# Fitting a helical minibinder to acyloxyacyl hydrolase

This site on acyloxyacyl hydrolase from Gammaproteobacteria poses a problem of mixed chemistry. Its strands expose aromatic and aliphatic side chains among polar ones, and the adjoining loops carry charges. A binder, here a 70-residue protein with two helices, has to cover the greasy surface while finding partners for the polar groups it takes away from water.

Target sequence: MKWVLAVVSTILLAQPVIADELLVSFGGGPQPDSSQNNKTYGIDYSFKTFEKSYRQHIDIGVSYTELTTDADENKRIRAFSIYPQLNLYPRQRSWGQPYFFVRALGPSYISRNQLGNRRQDNNFSFQAQVGYAARINWRGKEDLVLMVSWKHFSNANLFSDNDGIDVPFVINLGMKI

Starting binder: QPSDDTYFFRAARNVFARFYRTLERELADDDDDDDDDDDDDDRREIKFLKAFLRLWIEYLDREIERRERQ

This is the structural model for those sequences.
């Protein structure tokens, strides 16, 4: 709990910068601790960046996520999320800016509370992602964004039923619009 | 099968740990060239980020251990 409060406080003190980025995503892979395989696609729209420091930015965005599974029942969830994303920057490179990112505590509405055998207590969940990304210089000016990540939905144990729903191999592609 | 998010906490922990090691390498690349005022600010930011990451990694390691003990 204390670390969640610290993260929220840091976001509130940062200076916002308007940035419009649109990303599309596709991914798939095995659900850990389960026999089912899940797939996803989605669209993210990042509309605000808080520049905490040279090396730490926080993006705010909205996302639409479709999750599907090869299980026999409960085959699809549609999720609508608002997410904060923490971006952590190592040294800039001549080809662009690599970074590490964590998307945490993205409040979400999920259209169903179950995907295959993965059950949550209700239609509320949190989107999380962890991964690696890069902004790549293209033709001197355009910044293309490539992310690879593990995407996760859970209710963070706020409710009793909390089977995580995962897509471990997600590719995100985007650019500033 | 019991639900368990331990695998995701481990993935997140590994991302933080990799960035921590990246920052350590950047500090070890000793460059006493003072061409730009931002070098002191960047060194302070790296140290702050290492402390921030250490706290998160320690938290995640404790949570992983707690869940694996169950």
């Amino acid at each position: 709990m204390k670390w969640v409060l610290a993260v929220v406080s840091t976001i509130l003190l940062a200076q916002p910068v308007i940035a419009d980025e649109l990303l599309v995503s596709f991914g798939g892979g095995p659900q850990p601790d389960s026999s089912q395989n899940n797939k996803t696609y989605g669209i993210d729209y990042s509309f605000k960046t808080f520049e905490k420091s040279y090396r730490q930015h926080i993006d705010i965005g909205v996302s639409y996520t479709e999750l599907t599974t090869d299980a026999d029942e409960n085959k699809r969830i549609r999720a609508f999320s608002i997410y904060p994303q923490l971006n952590l920057y190592p040294r800039q490179r001549s080809w662009g800016q690599p970074y590490f990112f964590v998307r945490a505590l993205g409040p979400s509405y999920i259209s169903r509370n179950q995907l295959g055998n993965r059950r949550q207590d209700n239609n509320f969940s949190f989107q999380a992602q962890v991964g690696y990304a890069a902004r790549i210089n293209w033709r001197g000016k355009e910044d293309l964004v490539l992310m690879v990540s593990w995407k996760h939905f859970s209710n963070a144990n706020l409710f009793s039923d909390n089977d995580g729903i995962d897509v471990p191999f997600v590719i995100n592609l985007g650019m500033k619009i | 099968q019991p639900s368990d998010d331990t695998y995701f906490f481990r993935a997140a922990r590994n991302v933080f740990a990799r960035f921590y090691r990246t920052l350590e390498r950047e500090l070890a690349d000793d460059d006493d060239d003072d061409d730009d005022d931002d070098d002191d600010d960047d060194r302070r930011e790296i140290k702050f980020l290492k402390a921030f990451l250490r706290l998160w990694i320690e938290y995640l390691d404790r949570e992983i251990e707690r869940r694996e003990r169950q």

All the structures are models, and every effect on binding is a prediction calculated from them, with nothing measured.

## F19Y

The first design, F19Y, is favored by the calculation and becomes the running best. On helix 1, the ring still lies against target L88, Y89, P90 and F100, and now also hydrogen bonds to the Y89 backbone. Tyrosine probably helps by adding a polar anchor without sacrificing packing. Binder D30 also gains a salt bridge to target R91.

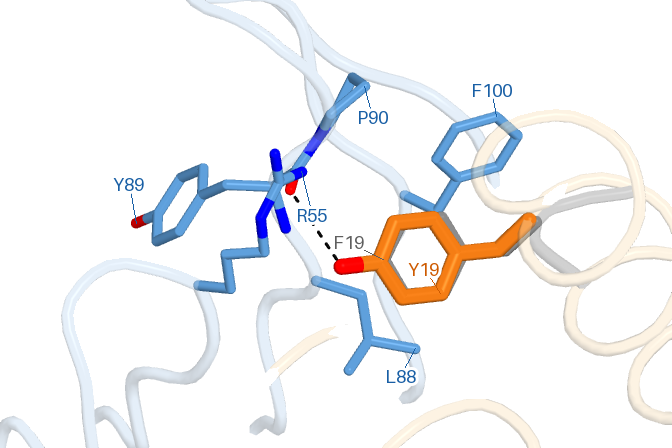
F19Y, with the old side chain in gray, the new one in orange, and target R55, L88, Y89, P90 and F100 in blue. The close-ups each come from a single predicted structure, whose polar contacts are dashed; only those that persist from model to model count as bonds in the text.

## F8M and F16L

Together, F8M and F16L are strongly disfavored. In the running best, binder F8 covers target A128, Q129, V130, W150 and H152, while binder F16 meets target L88 and V102. With both rings gone from helix 1, the model cannot place the binder reliably, and this design alone cannot say which loss matters.

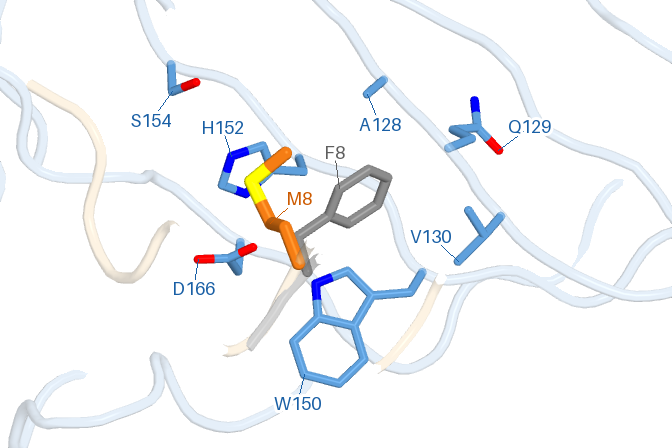
F8M laid onto the earlier pose, by target A128, V130, W150 and H152.

## R18W and E45Y

The model makes R18W with E45Y far less likely to bind. The edits replace an arginine that hydrogen bonds to target Y132 and a helix 2 glutamate that hydrogen bonds to target S53. Bulky rings may fit poorly at either place, but there is no trustworthy complex to inspect.

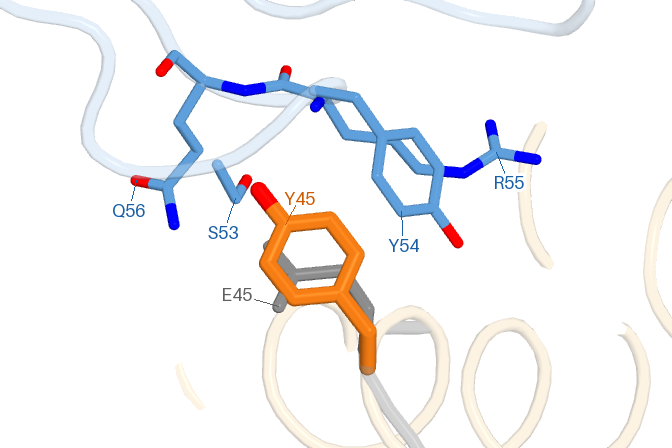
E45Y laid onto the earlier pose, by target S53, Y54, R55 and Q56.

## F8Y and E26K

F8Y with E26K is heavily disfavored too, and no clear binding mode emerges. The first edit adds a hydroxyl to a closely packed ring. The second reverses the charge of a residue that forms a salt bridge with target R55 and lies against target R91. Either could be responsible.

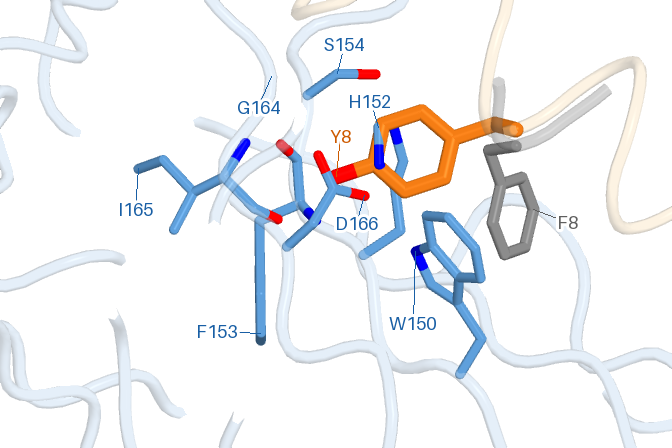
F8Y laid onto the earlier pose, by target W150, H152, S154 and D166.

## F16L

On its own, F16L is favored, and it joins F19Y in the running best. Leucine only grazes target L88 and V102, where phenylalanine packed against them, so the contacts do not explain the gain. The result does point to F8M as the likely trouble in the earlier pair.

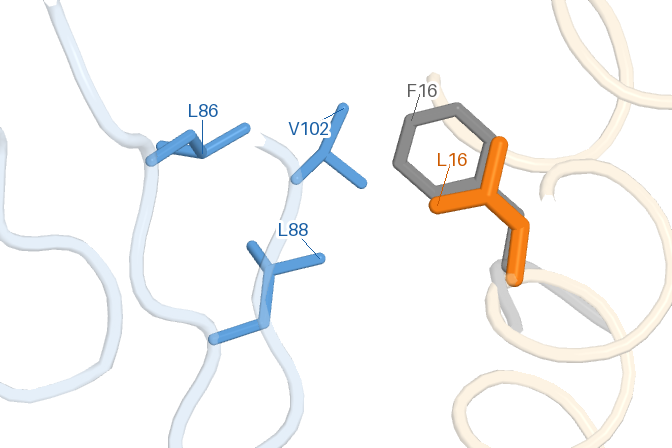
F16L beside target L86, L88 and V102.

## R18M and D42E

R18M with D42E leaves the prediction essentially unchanged, and neither is kept. Methionine preserves the packing against target F100 and Y132 without arginine's hydrogen bond, suggesting that this bond is dispensable. On helix 2, glutamate maintains the salt bridge that aspartate made with target R55.

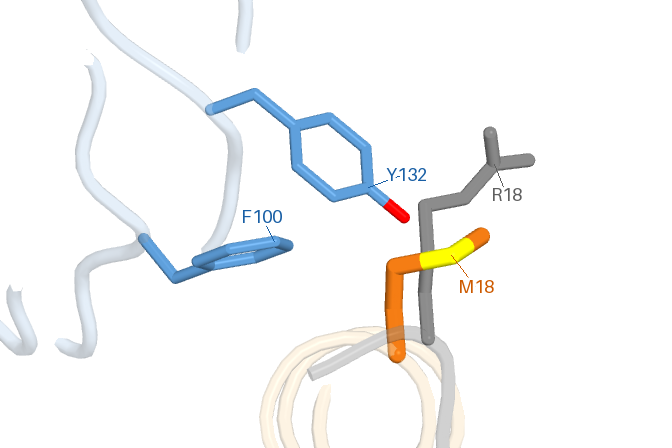
R18M beside target F100 and Y132.

## D42H and L53I

D42H with L53I is strongly disfavored by the calculation. Histidine trades the salt bridge to target R55 for a hydrogen bond to target Y54, and binder I46 also loses its contact with R55. Binder position 53, previously without a steady partner, now brushes target L88. The loosened hold on R55 is a plausible cause, though the edits are not separated.

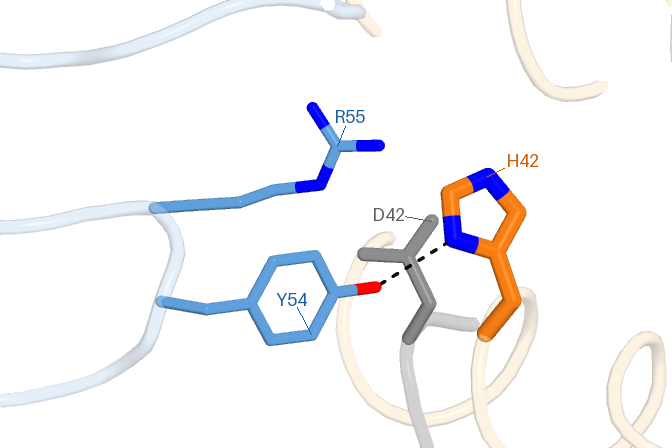
D42H beside target Y54 and R55.

## E45R

With E45R, the binder is less likely to bind, by the model. Glutamate hydrogen bonds to target S53 and rests against target R55, whereas arginine lies on target Y54. Binder D29 also loses its salt bridge to target R91, and binder E26 and L49 lose some packing. A positive charge next to R55 may unsettle this whole region.

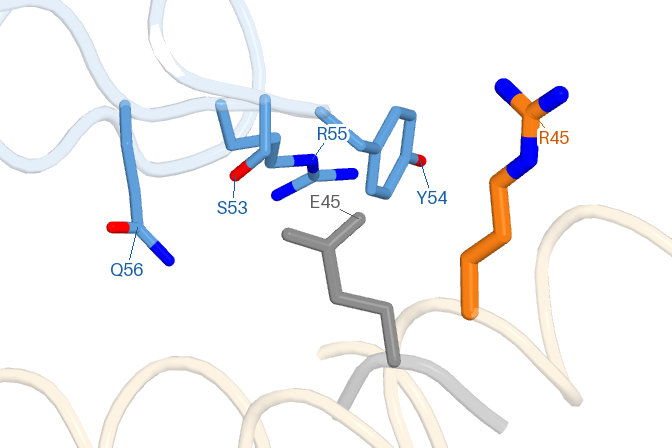
E45R beside target S53, Y54, R55 and Q56.

## F8N

F8N is sharply disfavored, leaving the binder without a dependable placement. This time position 8 changes alone. A small polar amide presumably cannot replace a phenyl ring across target V130, W150 and H152, which fits the idea that this patch is particular about phenylalanine.

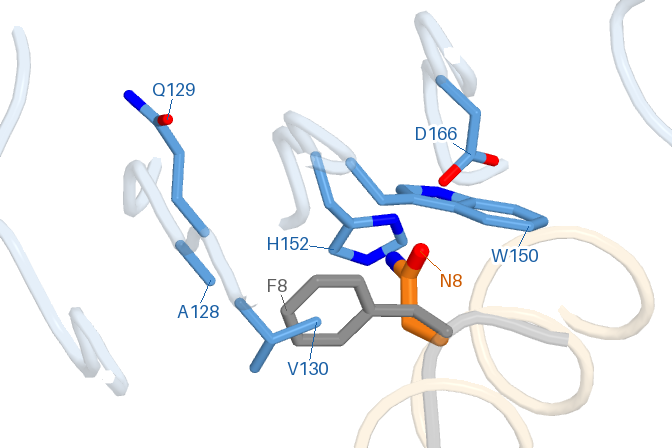
F8N laid onto the earlier pose, by target A128, V130, W150 and H152.

## R67Q

R67Q makes binding far less likely in the model, which finds no convincing complex. Binder R67, near the end of helix 2, has only a glancing contact with target N157. So little contact does not account for so large an effect.

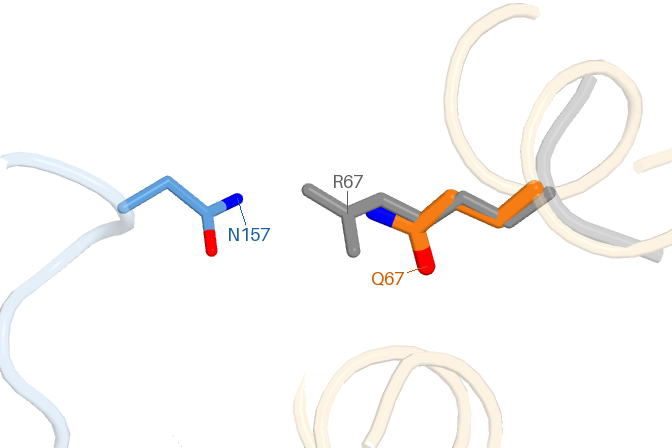
R67Q laid onto the earlier pose, by target N157.

## D30Q and D42T

The design carrying D30Q and D42T is disfavored. Two salt bridges go, from binder D30 to target R91 and from binder D42 to target R55. Glutamine finds no lasting partner, and threonine just reaches target Y54. Lost charge pairing is the likely cost, though its division between the edits is unknown.

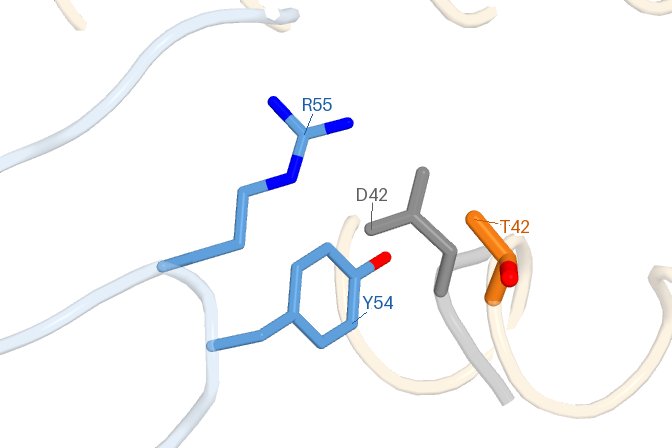
D42T beside target Y54 and R55.

## E26M

E26M is strongly disfavored by the calculation, and the binder's position becomes uncertain. The glutamate pairs with target R55, packs against target P90 and R91, and hydrogen bonds to the R91 backbone. Methionine offers similar reach but no carboxylate, so the polar interactions appear to be what counts.

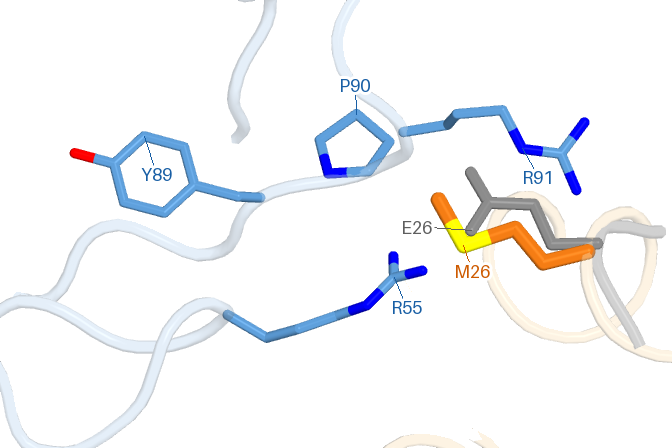
E26M laid onto the earlier pose, by target R55, Y89, P90 and R91.

## V15S and L49V

By the model, V15S with L49V is much less likely to bind. Binder V15 sits on target F100, V130 and Y132, but serine only skims target F100, F101 and V102. On helix 2, valine at 49 keeps target Q56 and loses target R55, and the whole binder shifts. Both edits remove nonpolar surface that probably helps seat the helices.

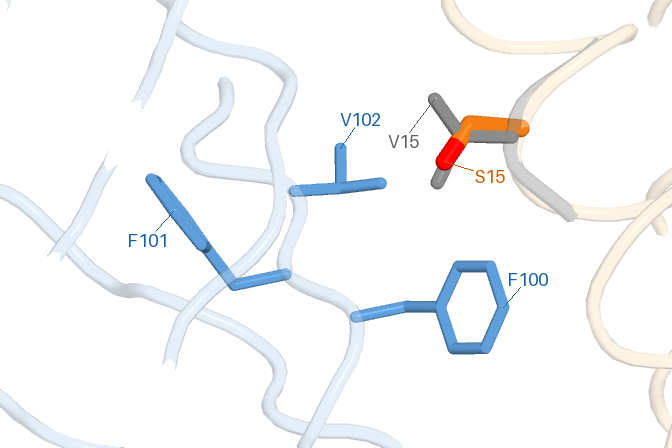
V15S by target F100, F101 and V102, with the old binder laid onto the new pose.

## T22I

T22I makes no real difference to the calculation, so threonine stays. Isoleucine packs against target F100, where threonine made only light contact with it and with target P90. Firmer nonpolar contact here brings no evident predicted benefit.

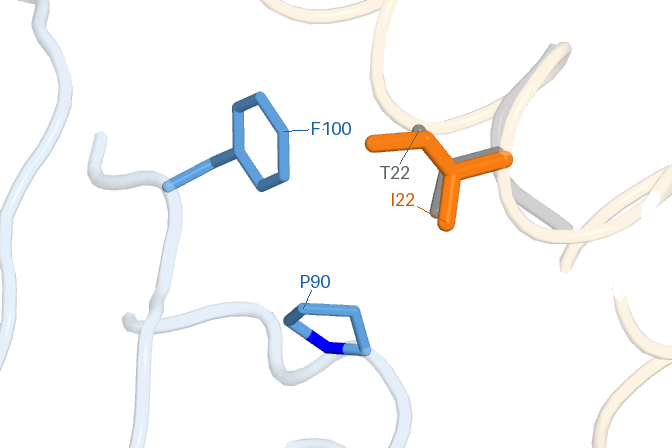
T22I beside target P90 and F100.

## D4Q

D4Q is disfavored by a wide margin. At the start of helix 1, aspartate lies against target D163, while glutamine makes no stable contact. The binder moves, and its D5 loses a hydrogen bond to target S154. The longer side chain may be hard to accommodate in the original pose.

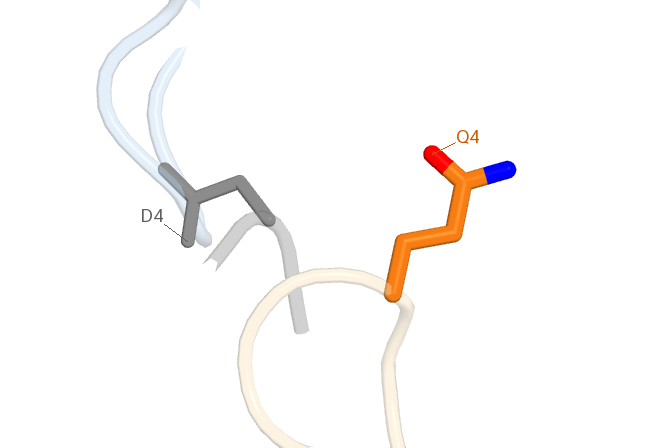
D4Q with the old binder laid onto the new pose and no target residue near enough to draw.

## E26R

E26R is far less likely to bind, by the model, which settles on no reliable complex. The edit replaces the acidic partner of target R55 with a positive charge, close to target R91 as well. Lysine, methionine and arginine have all appeared here in strongly disfavored designs, and the missing carboxylate is the likely common cause.

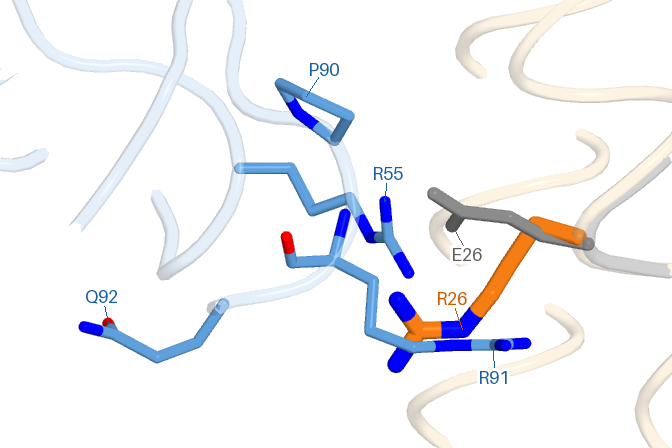
E26R laid onto the earlier pose, by target R55, P90, R91 and Q92.

## D4S and A12S

D4S with A12S is favored, and both enter the running best. In place of aspartate's contact with target D163, binder S4 hydrogen bonds to target H152 and D166, bonds through its backbone to target D33, and packs against target G164. A small neutral hydroxyl plausibly suits this acidic neighborhood better than a carboxylate does.

Binder position 12 grazes target V130 both before and after, and binder W56 gains packing on target L86. The contacts suggest that D4S matters more, but neither edit is tested alone.

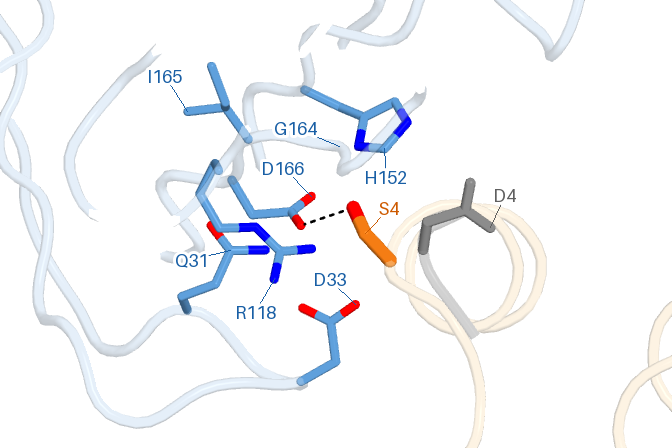
D4S beside target D33, H152, G164 and D166.

## A11Q and E45R

A11Q with E45R is disfavored, and the running best stands. On helix 1, glutamine keeps alanine's contact with target W150 and adds target V130. Arginine again exchanges target S53 and R55 for Y54. Binder L49 comes away from target R55 and Q56, and binder S4 swaps its hydrogen bond to target H152 for one to the G164 backbone. Since E45R is disfavored alone, it probably contributes here, leaving the effect of A11Q unresolved.

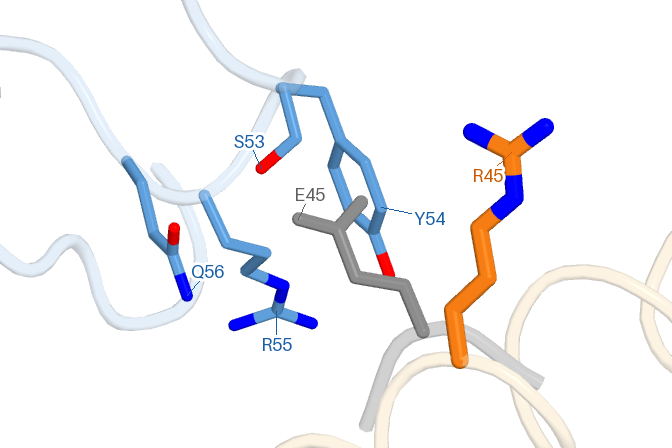
E45R beside target S53, Y54, R55 and Q56.

## D4S, A12S, F16L and F19Y together

The best design overall carries D4S, A12S, F16L and F19Y. By the model it is far more likely to bind than the starting binder, and its interface is confidently predicted.

Final binder: QPSSDTYFFRASRNVLARYYRTLERELADDDDDDDDDDDDDDRREIKFLKAFLRLWIEYLDREIERRERQ

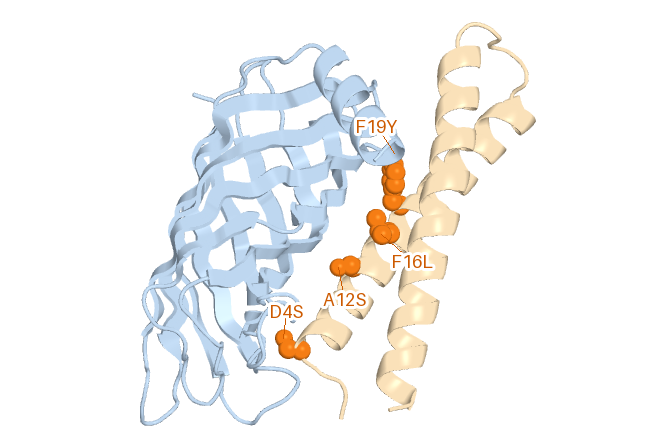
The final complex, with the target in pale blue, the binder in pale orange, and the side chains changed by D4S, A12S, F16L and F19Y as orange spheres.

The predictions favor a largely nonpolar face on helix 1, with phenylalanine at binder position 8 over target V130, W150 and H152, valine at 15 on target F100 and Y132, and tyrosine at 19 to combine packing with a bond to the target Y89 backbone. Leucine is preferred to phenylalanine at 16. Around this face, they favor acids at binder 26 and 42 to pair with target R55, glutamate at 45 beside it, and probably a small hydroxyl at 4 for target H152 and D166.

They disfavor replacing binder F8, removing those acids, putting positive charge near target R55, or lengthening position 4 to glutamine. Shrinking binder V15 and L49 together is also costly in the model, as is R67Q, for reasons the interface does not reveal.